Engineer: The target is a bacterial MerR family transcriptional regulator: MTMPAKDEPFYQISQVSKLLGITSDRLRTYEEEGLIKPYRARHSKDGKRLFSQEEIEWLEIIRELIKLGVTIPVIRVFLSCKLKSGKAFLRAKDGDILKLIEKLYLHPVYRKLIS

The starting binder is a nanobody, numbered sequentially along its chain: QVQLVESGGGPVEAGGSLRLSCAASGRTSDIKNMAWFRQAPGKEREFLSVLNLDVGYMSIADSVKGRFTMSRDPAKITVYLQMNGLKPEDTAVYYCAASNTNLLRLLRLPSGYDDWGQGTQVTVSS

How does it sit?

Analyst: All structures and outcomes here are model predictions, and experiments might show something different. In CDR2, binder V55 and Y57 cover a patch formed by target Y11, Q15, K18, L19, Q53 and I56. In CDR3, binder L104 rests against target L19, L20 and E60.

Engineer: The first step is G56->L in CDR2, where the glycine only grazes target Y11. What happens?

Analyst: It ranks worse, with no reliable placement on the target. The loop may not readily accommodate a side chain there, so the baseline stays.

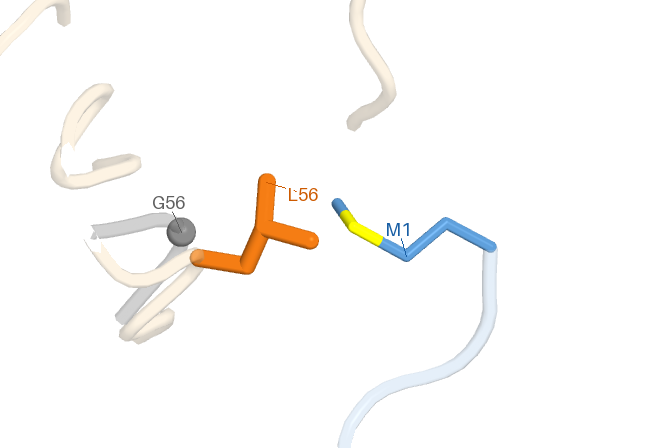
G56->L near target M1, with the old side chain gray, the new one orange and target residues blue. Here and below, any dashes link polar atoms that lie close in one sampled model; some don't hold up in repeat predictions, and the text doesn't count them.

Engineer: What about G56->L together with N33->T, at a CDR1 position without steady target contact?

Analyst: The pair is predicted to bind better and becomes the baseline. The pose shifts, and binder L56 lies against target M1 and M3 and forms a backbone hydrogen bond to Y11. Since leucine alone ranks worse, T33 evidently matters here, though it has no steady contact to explain why.

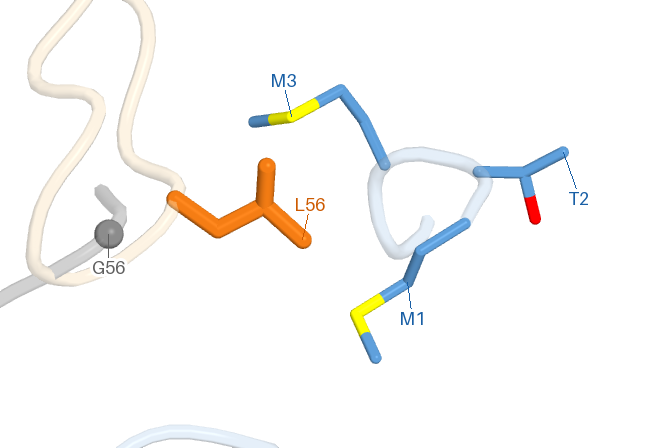
G56->L beside target M1, T2 and M3.

Engineer: Next is V55->I in CDR2. The valine now touches target Q15 and L19.

Analyst: Predicted affinity increases, and the mutation is kept. Isoleucine also reaches target Y11 and K18, so its extra carbon probably fills the patch more fully. That seems to outweigh losing a salt bridge between binder D54 and target K18.

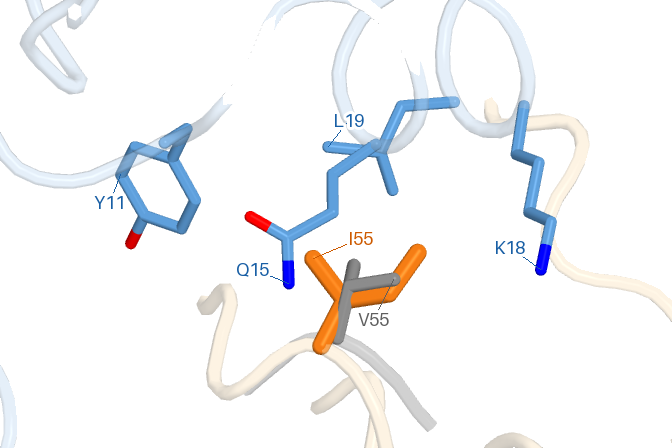
V55->I among target Y11, Q15, K18 and L19.

Engineer: And Y57->W? This CDR2 tyrosine nestles among target Y11, L19, Q53 and I56.

Analyst: That is a large predicted loss, and no convincing complex emerges. Tryptophan's double ring may be too bulky for the space.

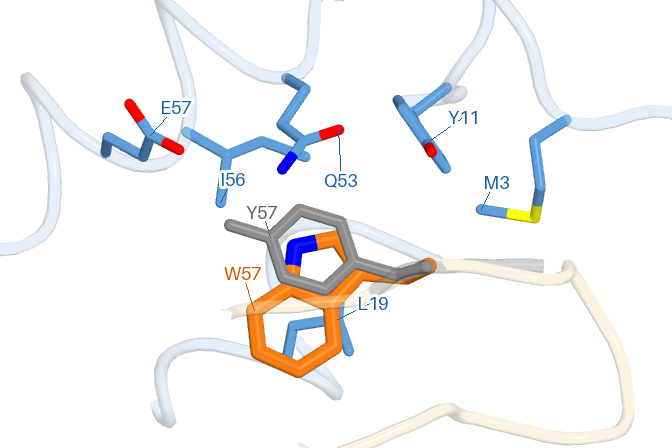
Y57->W laid onto the earlier pose, with target M3, Y11, L19, Q53, I56 and E57.

Engineer: Take L51->R with L104->Y. Binder L51 touches target M3, while L104 touches target L19 and shares a backbone hydrogen bond with it.

Analyst: The design ranks far worse, and its position is uncertain. A charge beside methionine or a bulky ring beside leucine could each disturb the fit, but this step cannot separate them.

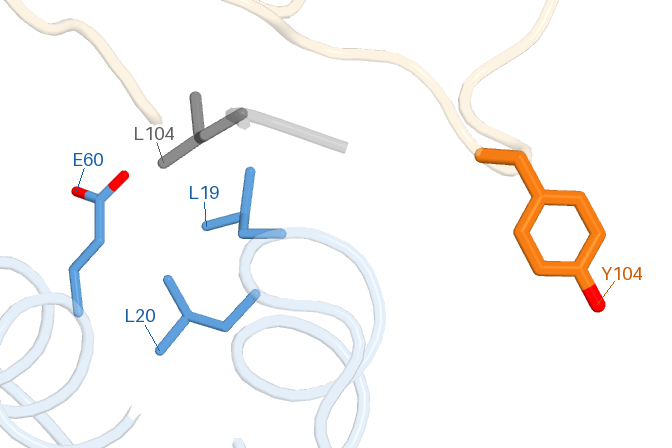
L104->Y laid onto the earlier pose, near target L19, L20 and E60.

Engineer: How about S59->L in CDR2, where serine just brushes target Q53?

Analyst: Predicted affinity is essentially unchanged, so serine stays. Leucine finds no lasting contact, which suggests it adds little to this interface.

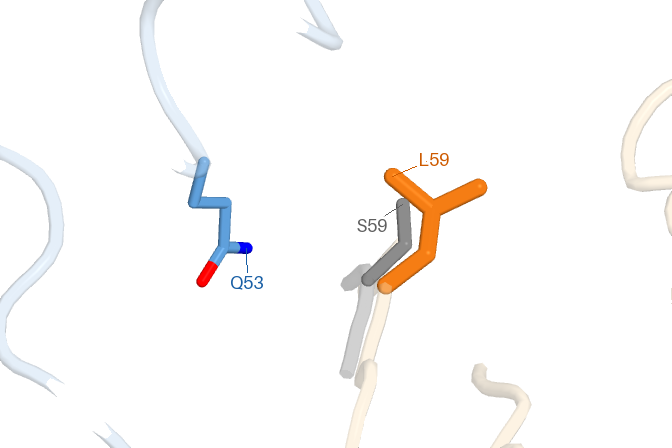
S59->L near target Q53.

Engineer: Now Y57->W comes with L104->I. Both original residues touch target L19, and the tyrosine also meets Y11, Q53 and I56.

Analyst: It is predicted to bind far worse, without a dependable pose. Tryptophan alone already does that, so we learn little about isoleucine.

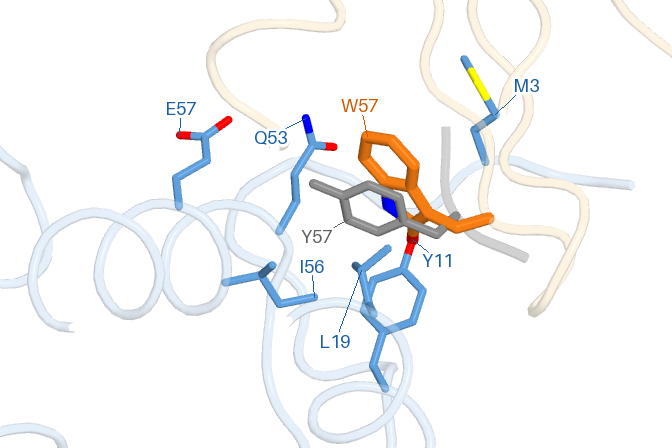
Y57->W with target M3, Y11, L19, Q53, I56 and E57.

Engineer: What does I55->D do, given that isoleucine contacts target Y11, Q15, K18 and L19?

Analyst: Predicted affinity decreases sharply, and the model cannot settle on a placement. Although target K18 offers an opposite charge, the patch probably needs nonpolar cover, and stripping water from a carboxylate is costly.

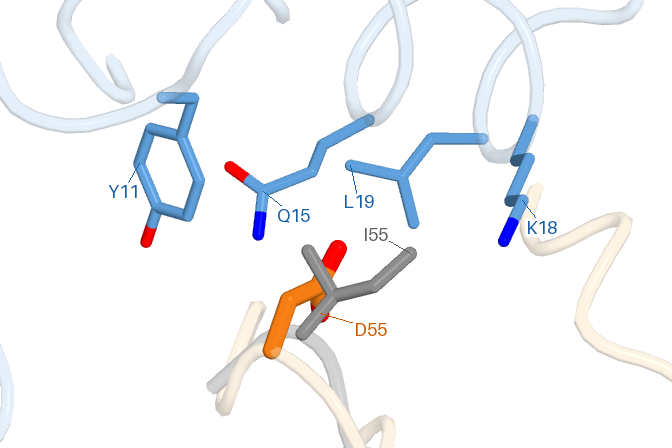
I55->D laid onto the earlier pose, among target Y11, Q15, K18 and L19.

Engineer: In CDR3, consider N102->W with L104->I. The asparagine touches target K18, and the leucine sits against target L19.

Analyst: This is a predicted gain, and both mutations enter the baseline. Binder W102 spreads over target Q15, K18 and L19, while I104 retains the contact and backbone hydrogen bond with L19. Binder I55 gives up target K18 and L19, and binder L51 loses target M3. The broad ring plausibly covers that helix better, though this step alone cannot assign credit.

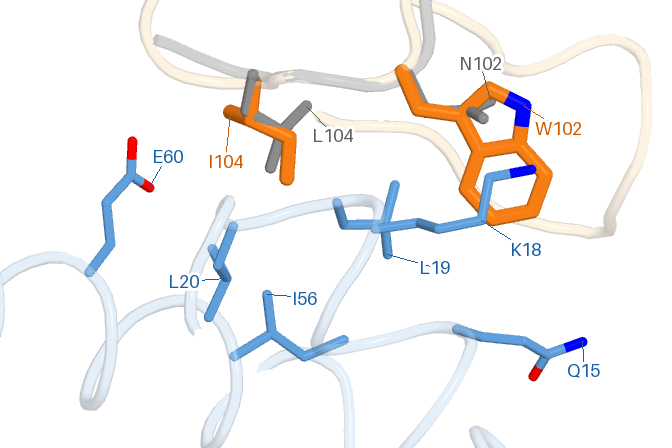
N102->W and L104->I with target Q15, K18, L19, L20, I56 and E60.

Engineer: Then Y57->V, replacing the ring that lies among target Y11, L19, Q53 and I56?

Analyst: It ranks far worse and yields no trustworthy pose. Valine is probably too short to span those residues. Together with the tryptophan result, this suggests that shape matters beyond simply being hydrophobic.

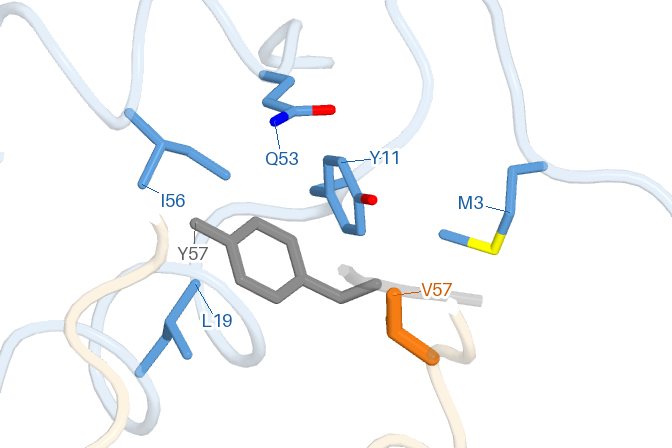
Y57->V with target M3, Y11, L19, Q53 and I56.

Engineer: What about L103->G in CDR3? The leucine makes only light contact with target K18, L19, L20 and G21.

Analyst: The predicted loss is large, leaving the binding mode unresolved. Such light contacts hardly explain it. Glycine may make the loop too flexible to hold its neighbors in place.

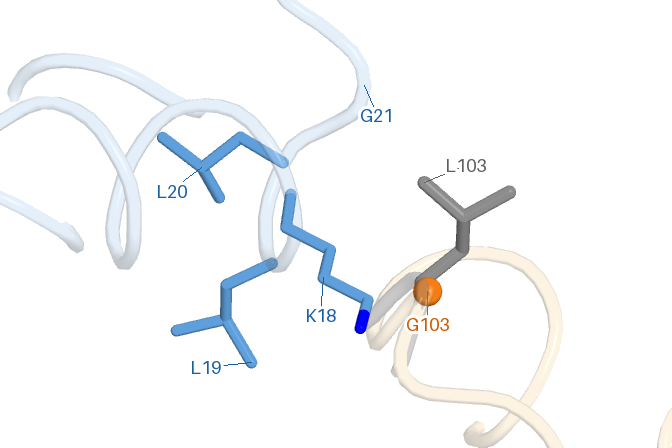
L103->G near target K18, L19, L20 and G21.

Engineer: Another step pairs I55->W with R105->E. Binder I55 touches target Y11 and Q15. Binder R105, in CDR3, leans on target R63, close to the like charges of R63 and K67.

Analyst: Predicted affinity falls steeply, and no clear pose remains. Reversing the charge looks attractive, but target E60 and E64 also line that helix. Tryptophan might instead crowd binder W102, and either mutation could be responsible.

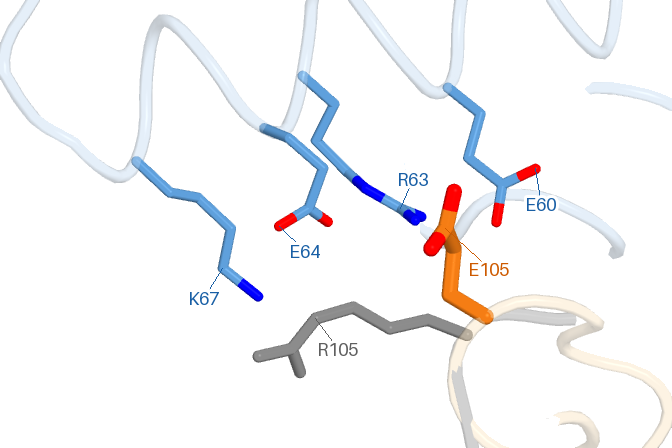
R105->E laid onto the earlier pose, near target E60, R63, E64 and K67.

Engineer: How does S59->L fare on the current baseline, with serine still skimming target Q53?

Analyst: This time it ranks better and is carried forward. Leucine also only skims Q53, and binder R105 stops leaning on target R63. The contacts offer no clear explanation, but the effect seems to depend on the CDR3 mutations made in between.

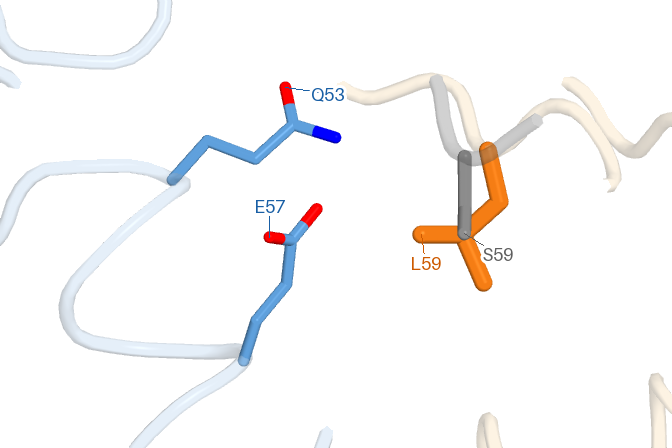
S59->L near target Q53 and E57.

Engineer: And Y57->N, at the position contacting target Y11, L19, Q53 and I56?

Analyst: The variant is predicted to bind far worse and cannot be placed reliably. Asparagine can hydrogen bond, but like valine it lacks the ring that apparently fills this site.

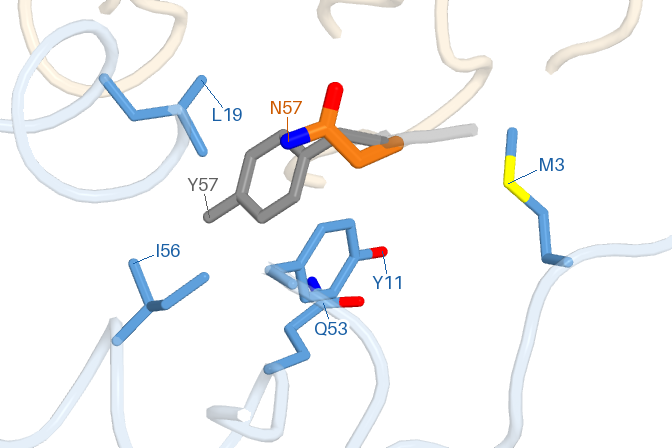
Y57->N laid onto the earlier pose, with target M3, Y11, L19, Q53 and I56.

Engineer: What about reverting with W102->N? The tryptophan covers target Q15, K18 and L19.

Analyst: That brings a large predicted loss, so tryptophan stays. Asparagine touches only target K18, and although binder I55 regains K18 and L19, that does not compensate. This isolates W102 as important in this design, probably through its broad surface.

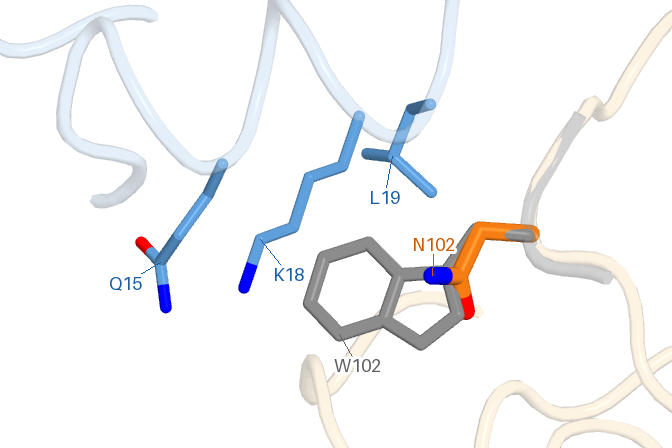
W102->N beside target Q15, K18 and L19.

Engineer: Which design is best overall, and what does this target want?

Analyst: The best carries N33->T, V55->I, G56->L, S59->L, N102->W and L104->I. It ranks far better than the start, with a confidently predicted interface: QVQLVESGGGPVEAGGSLRLSCAASGRTSDIKTMAWFRQAPGKEREFLSVLNLDILYMLIADSVKGRFTMSRDPAKITVYLQMNGLKPEDTAVYYCAASNTWLIRLLRLPSGYDDWGQGTQVTVSS

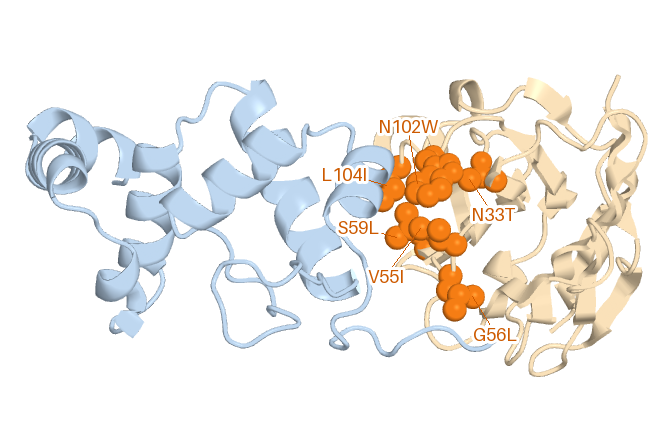
The final complex, with the target pale blue, the binder pale orange and side chains that differ from the start as orange spheres.

Analyst: The predictions favor nonpolar and aromatic cover around target Y11 and L19. On the binder, that means tyrosine at 57, tryptophan at 102 and a branched hydrophobic residue at 55, preferably isoleucine. Binder L56 engages the target's N-terminal residues and Y11, but is favored only alongside T33. Leucine or isoleucine at binder 104 preserves the backbone hydrogen bond to target L19, while leucine at 59 helps only in the later background.

The predictions argue against tryptophan or small side chains at binder 57, aspartate at 55, glycine at 103 and a return to asparagine at 102. They give no support to adding charges to this patch, though the arginine and glutamate substitutions appear only in pairs.